# Reshaping a minibinder for ubiquitin-conjugating enzyme E2 6

The starting design is a 68-residue minibinder that lays two helices against ubiquitin-conjugating enzyme E2 6. All structures and binding effects here are computed, not measured.

Target: MATKSAYKRLTKEYLAIQKNPPPFITAKPLENNILEWHYVIRGPPDSPYAGGEYYGRLNFPAEYPFKPPSIRMTTPSGRFQPDTRLCLTMSDFHPSLWNPSWSVATILNGLLSFMVGDEATTGSIKTSTAEKRIYAARSHLWNLNHYKFRGKLK

Starting design: KQLAKYNVRLLKYFLEFAKKKKTKSSHNSLILLFKFTKARVEKTGVKLSKKEKRIYNASEKYVKKLLQ

Folding the sequences together gives this model.
């Protein structure tokens, strides 16, 4: 159950994302749960993820923005184990590194920055650049075949 | 390393976004991305192209302005 501050903050952040969508990122909370967000990251040009479309989710604690969310990517990318919690600076693995002023957009931008790097963490996997390009090329079809949720993001 | 260069090129898009929108969110996103990128460039010692150096230096200048 969201606290008053989490609800207020996440509602404001949704409106801000709708008004000013960041590059490569779309994100939306579930209609009946402001603490669960679904995102799509589009692979940036000049990366092995170019042309790819990567779905995932954020789960916010009731204490947001004072505690960070958990982060998962569902679509296979060659970078992350699908649907596994990711140990990132902005995730619930590192609360001491969390900055409460970071928005949902900032969190997802941080995920994108980590994605295009090569640092290992809990939830990451190691694959070749060629494999990542194959995953990117197949990601749209994968999403159509395996994304079984009603009310998809876009 | 090639991956650090991808991070530098990503700065281009977030710098443009931060300059255009000028929201706290866009500024924080650029600051965070630059912090990760700088750390990766310094750790790897990768040699940036002329285009990449321009992006990096412009991002650094803008981030310093935001943090003053």
């Amino acid at each position: 159950m969201a606290t008053k501050s989490a609800y207020k903050r996440l509602t404001k952040e949704y409106l801000a994302i709708q008004k000013n969508p960041p590059p490569f990122i779309t994100a939306k909370p579930l209609e009946n749960n402001i603490l669960e967000w679904h995102y799509v990251i589009r692979g940036p040009p000049d990366s092995p993820y170019a042309g790819g479309e990567y779905y995932g989710r954020l789960n916010f604690p009731a204490e947001y923005p004072f505690k960070p969310p958990s982060i998962r990517m569902t679509t296979p990318s060659g970078r992350f184990q699908p649907d596994t919690r990711l140990c990132l600076t902005m995730s619930d693995f590192h609360p001491s590194l969390w900055n409460p002023s970071w928005s949902v957009a900032t969190i997802l931008n941080g995920l994108l920055s980590f994605m295009v790097g090569d640092e290992a963490t809990t939830g990451s996997i190691k694959t070749s650049t060629a494999e990542k390009r194959i995953y990117a090329a197949r990601s749209h079809l994968w999403n159509l075949n395996h994304y079984k949720f009603r009310g998809k993001l876009k | 390393k090639q991956l650090a260069k991808y991070n530098v090129r990503l700065l281009k898009y977030f710098l443009e976004f931060a300059k255009k929108k000028k929201t706290k969110s866009s500024h924080n996103s650029l600051i965070l991305l630059f912090k990760f990128t700088k750390a990766r460039v310094e750790k790897t010692g990768v040699k940036l192209s002329k285009k990449e150096k321009r992006i990096y230096n412009a991002s650094e200048k803008y981030v310093k302005k935001l943090l003053q």

The binder's first helix runs from target G117 and D118, past the loop around D46, to the proline-rich stretch from N20 to F24. Its second helix meets a target helix bearing T106, N109 and S113. Each round mutates the parent sequence, meaning the best design so far.

## N to Q at position 7, F to L at position 36

Q: Binder N7 hydrogen-bonds to target S113, and F36 rests against target M90 and S113. How do these mutations change predicted affinity?

A: Predicted affinity rises sharply, and both enter the parent sequence. The longer Q7 bonds to the backbone and side chain of target S113 and reaches V116 and G117, while L36 only grazes the surface. Better reach, reduced crowding or both may be responsible.

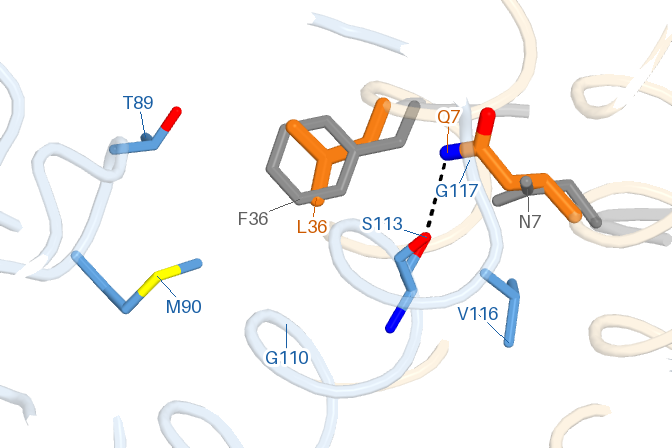
Positions 7 (N to Q) and 36 (F to L) near target M90 and S113, with old side chains gray, new ones orange and target residues blue. In every panel, a dashed line is a polar contact in that particular model; the discussion ignores those that don't recur across predictions.

## K to G at position 1, S to F at position 29

Q: Binder K1 brushes target D118, while S29 hydrogen-bonds to target T106 and contacts N109. Does this pair tend to improve or spoil binding?

A: It tends to spoil predicted binding. G1 makes a backbone hydrogen bond to target D118, and F29 reaches target P21, P22 and A105, perhaps too little compensation for losing serine's bond.

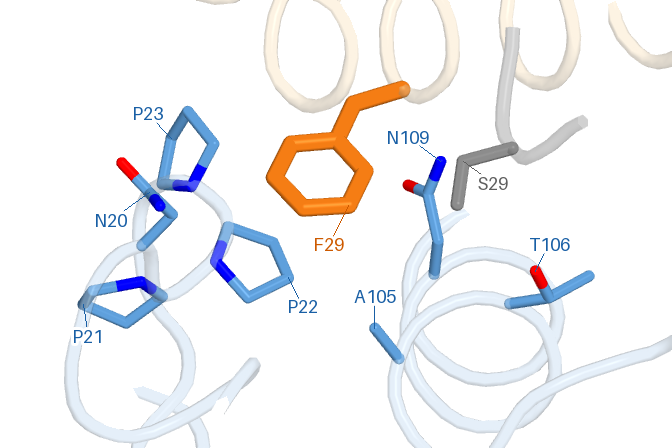
S to F at position 29, near target P22, T106 and N109.

## L to K at position 33, R to K at position 40

Q: Binder L33 lies against target N109 and S113, and R40 forms a salt bridge with target D118. How does the variant compare with its parent?

A: It is predicted to underperform badly, with no reliable placement on the target. Burying a charge at 33 or losing arginine's reach at 40 could be costly.

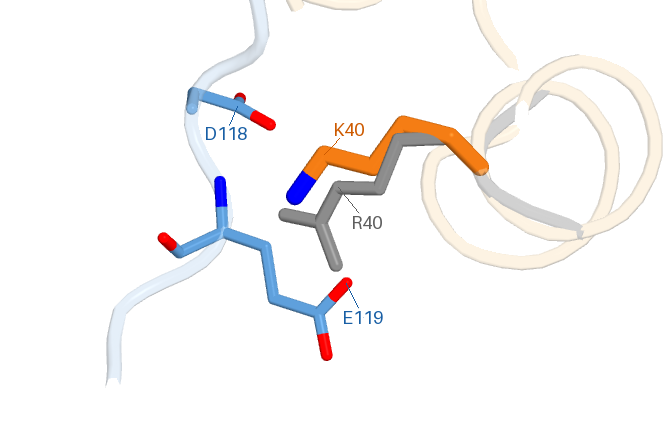
R to K at position 40, overlaid on the parent's pose beside target D118 and E119.

## Y to L at position 6, F to Y at position 17

Q: Binder Y6 covers target D46, S47, P48 and V116, and F17 covers target P21 to P23. Does binding survive these mutations intact?

A: No, predicted binding weakens greatly. Y17 adds a hydrogen bond to target N20's backbone, but L6 loses target P48. Leucine may cover this loop less well than a flat ring.

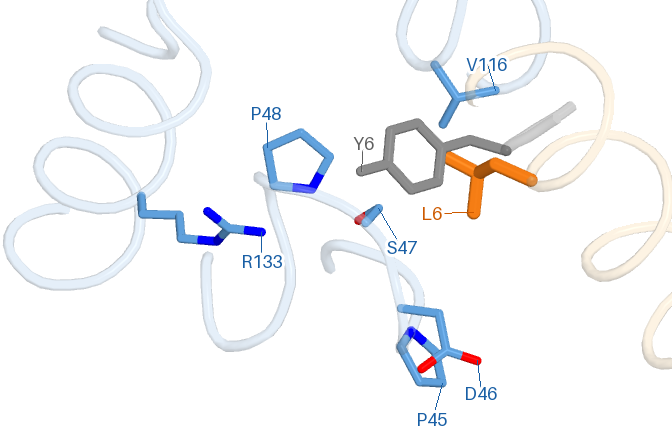
Y to L at position 6, near target D46, P48 and V116.

## L to V at position 36, T to V at position 44

Q: Binder L36 lightly touches target T89, G110 and S113, and T44 skims target D118. Does the variant gain or lose affinity?

A: Neither; predicted affinity is roughly conserved, and the parent stays. V36 just reaches target S113 and V44 has no lasting contact, suggesting that both positions are peripheral.

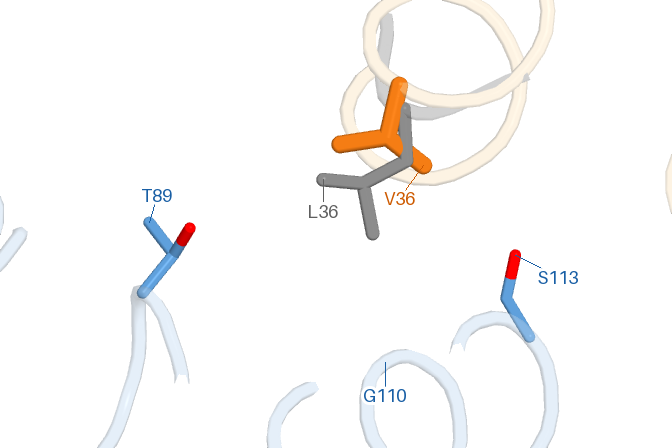
L to V at position 36, near target T89, G110 and S113.

## R to Y at position 9, L to Y at position 36

Q: Binder R9 leans on target D46, while L36 makes only glancing contacts. Which binds more tightly, variant or parent?

A: The parent, by a wide predicted margin. Y9 retains target D46 and Y36 meets target F93 and S113, but binder Q7 loses its bond to the S113 side chain. A ring at 36 may crowd that region, though position 9 could also contribute.

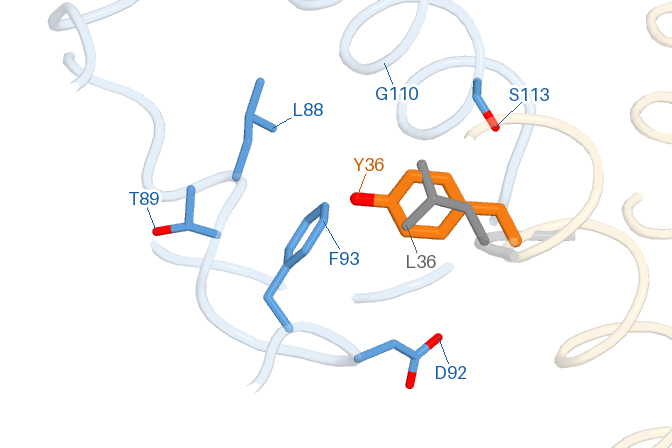
L to Y at position 36, near target F93 and S113.

## Q to R at position 7, F to T at position 17

Q: Binder Q7 hydrogen-bonds to target S113, and F17 spans target P21 to P23. What happens to predicted affinity?

A: It falls. R7 gains a salt bridge with target E119 but loses the S113 side-chain bond, and T17 scarcely reaches target P23. Either loss might outweigh the new charge pair.

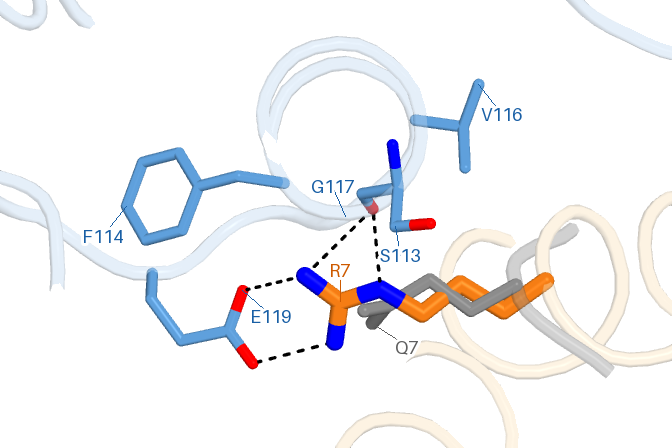
Q to R at position 7, near target S113, V116 and E119.

## F to M at position 14, S to W at position 29

Q: Binder F14 contacts target P23, N109 and L112, and S29 bonds to target T106. Are these mutations likely to help or harm binding?

A: They harm predicted binding severely, leaving no trustworthy pose. Tryptophan may be too large for serine's site, echoing phenylalanine there, but methionine's effect cannot be separated.

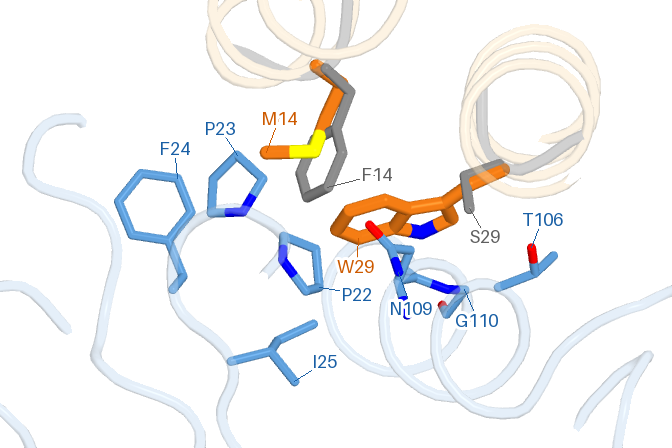
Positions 14 (F to M) and 29 (S to W), overlaid on the parent's pose near target P23, T106 and N109.

## Y to I at position 13

Q: Binder Y13 sits against target P23, F24 and P45 and hydrogen-bonds to D46. How does isoleucine measure up?

A: It is expected to fall far short of the parent, and its binding position is uncertain. Isoleucine lacks both ring and hydroxyl, so it probably cannot bridge these target loops.

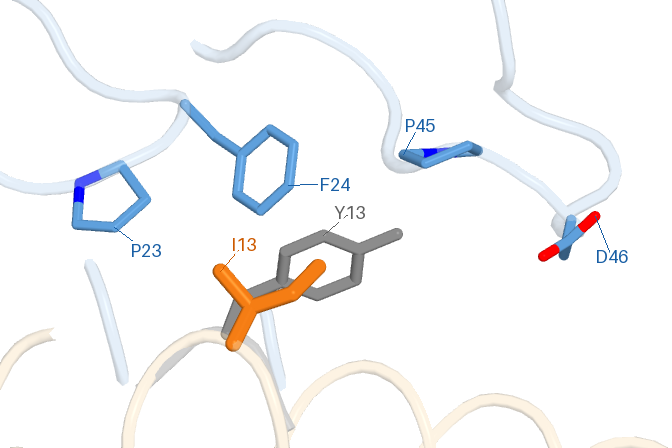
Y to I at position 13, near target P23, F24, P45 and D46.

## N to H at position 28

Q: Binder N28 only grazes target S101, W102 and T106. Does binding withstand the mutation?

A: No, modelled binding weakens sharply. H28 presses against target S101 and T106, while binder S25 loses its backbone bond to T106. The larger ring may displace the start of the second helix.

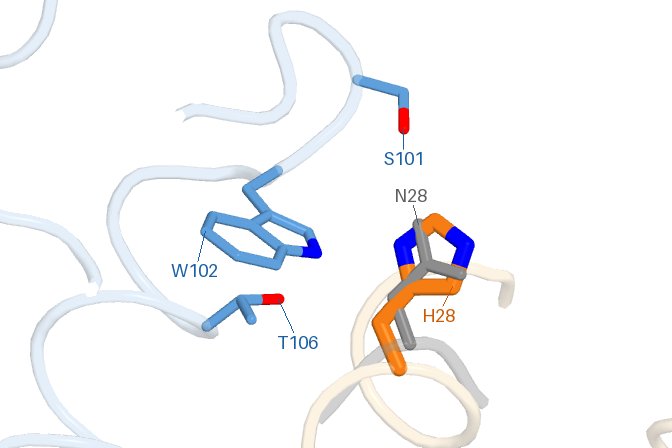
N to H at position 28, near target S101, W102 and T106.

## L to F at position 3, R to F at position 40

Q: Binder L3 touches target G117 and D118, and R40 pairs with D118's charge. Is affinity gained or lost?

A: Much predicted affinity is lost, and no dependable pose emerges. Hydrophobic rings plausibly suit this acidic loop poorly, and F40 cannot form a salt bridge, though neither mutation is tested alone.

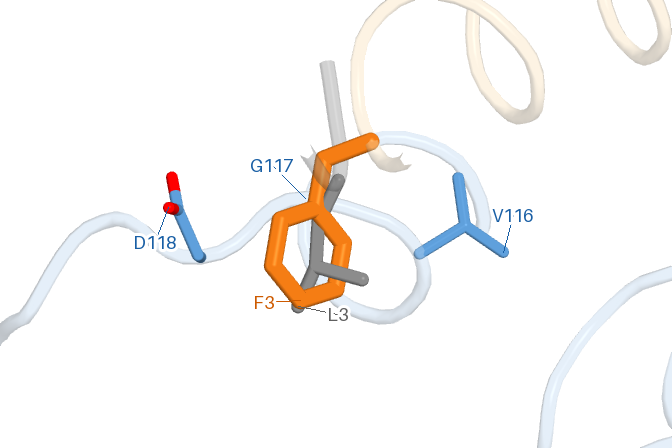
L to F at position 3, near target V116, G117 and D118.

## F to A at position 14

Q: Binder F14 nestles against target P23, N109 and L112. Which holds the target more tightly, the alanine variant or the parent?

A: The variant is predicted to, and it becomes the parent sequence. A14 makes no persistent contact, but binder L32 now meets target T106. Removing bulk may let the helices settle more comfortably.

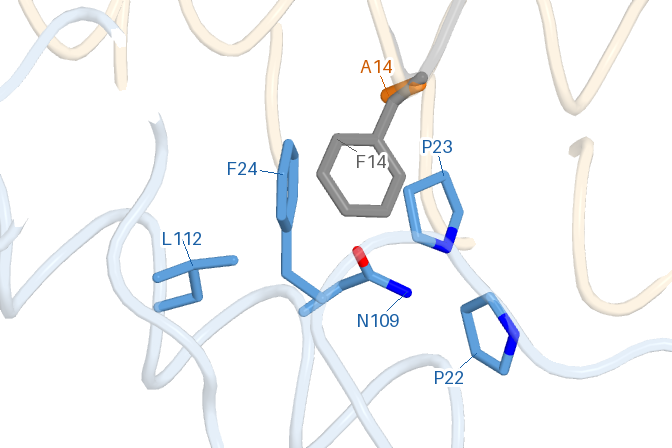
F to A at position 14, near target P23, N109 and L112.

## R to H at position 9, F to L at position 17

Q: Binder R9 contacts target D46, and F17 lies along target N20 to P23. How does predicted affinity respond?

A: It falls steeply, and the binder shifts. H9 skims target P23 and F24, while L17 keeps only target N20. Either original residue may have helped hold the first helix in register.

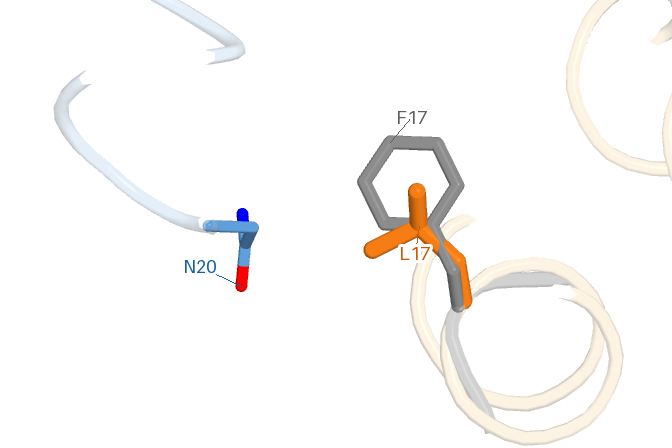
F to L at position 17 near target N20, with the old binder overlaid on the new pose.

## L to G at position 3, Y to F at position 6

Q: Binder L3 rests on target D118, and Y6 covers target D46 to P48 and V116. Would this pair improve or spoil binding?

A: It improves predicted binding, and both mutations carry forward. G3 makes a backbone hydrogen bond to target D118, as does binder K1, while F6 keeps the ring's contacts. Glycine may allow a closer approach, though removing the hydroxyl could also help.

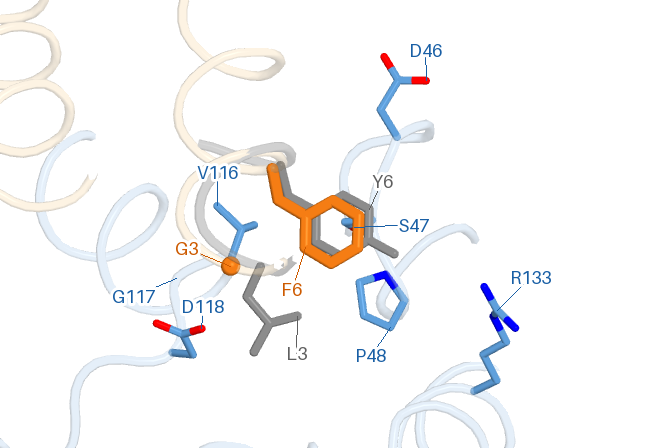
Positions 3 (L to G) and 6 (Y to F), near target D46, P48 and D118.

## F to Y at position 17

Q: Binder F17 lines target N20 to P23. How does tyrosine alone fare against the parent?

A: It is predicted to roughly match the parent, which stays. Y17 keeps the proline contacts and bonds to target N20's backbone without evident benefit. This points to leucine at 6 in the earlier pairing, although the parent has since changed.

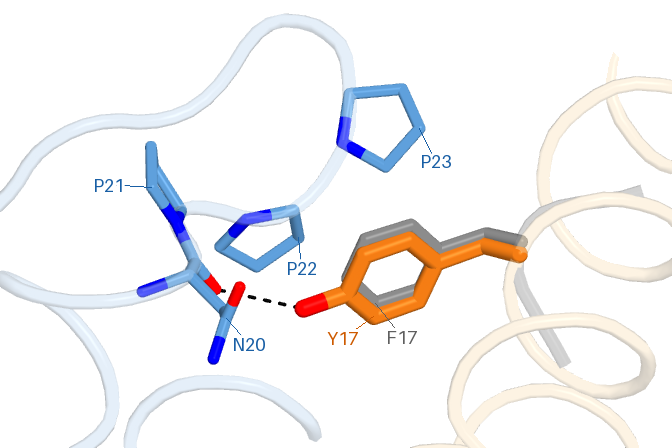
F to Y at position 17, beside target N20 to P23.

## A to T at position 4, F to W at position 17

Q: Binder A4 brushes target D118, and F17 covers target N20 to P23. Does binding remain intact?

A: Yes, predicted binding is about the same, and the parent is kept. T4 remains marginal, while W17 covers the prolines and bonds to target P21's backbone. This patch apparently accommodates a larger ring.

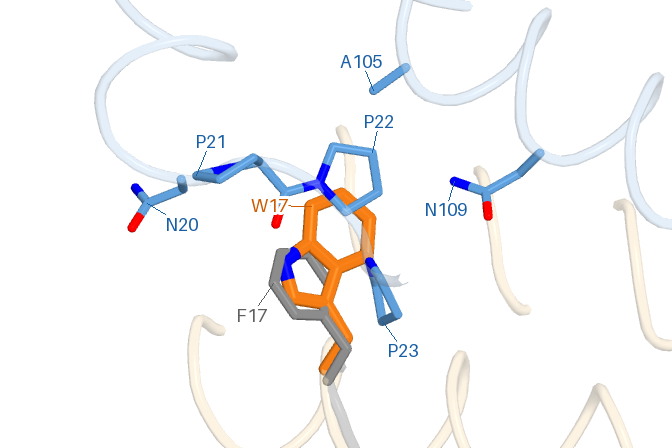
F to W at position 17, near target P21, P22 and P23.

## F to H at position 17, R to K at position 54

Q: Binder F17 touches target N20 to P23, while R54, in the third helix, has no regular target contact. Does affinity rise or drop?

A: Neither; computed affinity holds roughly steady, so the parent stands. H17 contacts target P22 and P23, and K54 stays off the interface. A smaller flat ring seems sufficient.

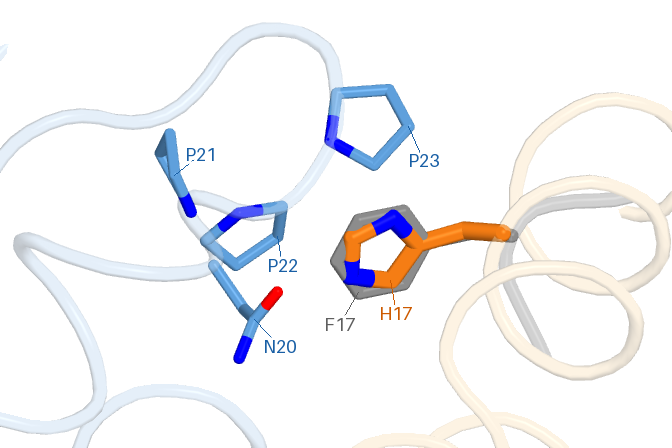
F to H at position 17, beside target N20 to P23.

## F to W at position 6

Q: Binder F6 sits on target D46, S47, P48 and V116. Is the variant or the parent the tighter binder?

A: Neither; they look equivalent in the prediction, and the parent remains. W6 touches the same residues, suggesting that extra ring area adds little.

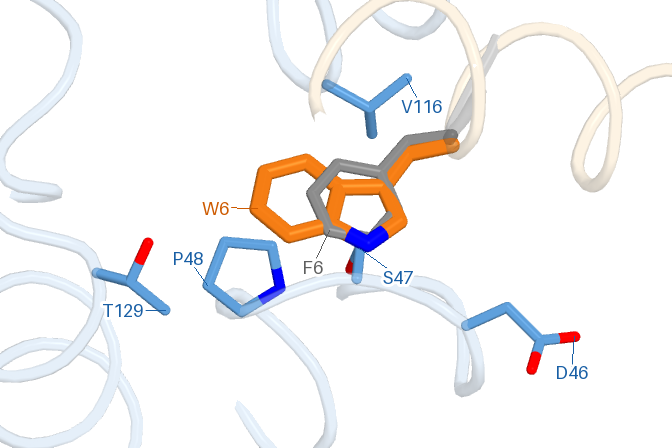
F to W at position 6, near target D46, P48 and V116.

## The resulting design

The best design, predicted to bind far better than the start, carries G3, F6, Q7, A14 and L36 and has a confidently modelled interface.

Final sequence: KQGAKFQVRLLKYALEFAKKKKTKSSHNSLILLFKLTKARVEKTGVKLSKKEKRIYNASEKYVKKLLQ

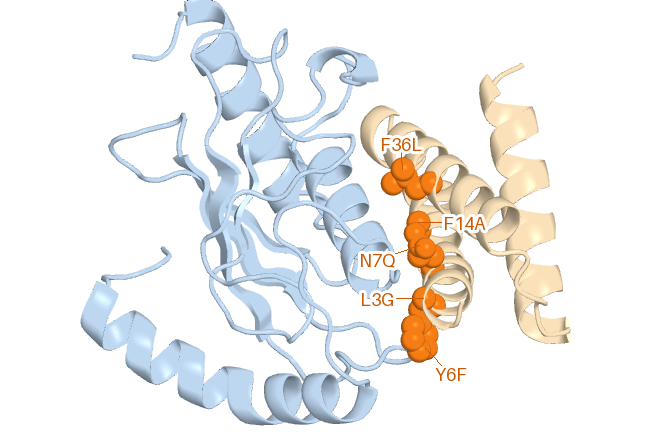
The final complex, with the target pale blue, the binder pale orange and side chains that differ from the start as orange spheres.

## What this target wants

Along the binder's first helix, the predictions favor flat rings against the target's proline-bearing loops: phenylalanine or tryptophan at 6, tyrosine at 13, and any of several aromatics at 17. They favor glutamine at 7, bonding to target S113, and alanine over phenylalanine at 14. Glycine at 3 accompanies backbone bonding to target D118, while binder L10, never varied, supplies hydrophobic contact with target F24 and L112.

Along the second helix, they favor small polar residues at 28 and 29 near target T106, leucine at 33, a modest aliphatic side chain at 36, and arginine at 40 facing target D118 and E119.

The predictions discourage removing the rings at 6, 13 or 17, adding rings at 3, 9, 28, 29, 36 or 40, and placing a positive charge at 7 or 33. Most of these preferences come from paired mutations, so the single changes at 13, 14 and 28 give the firmest guidance.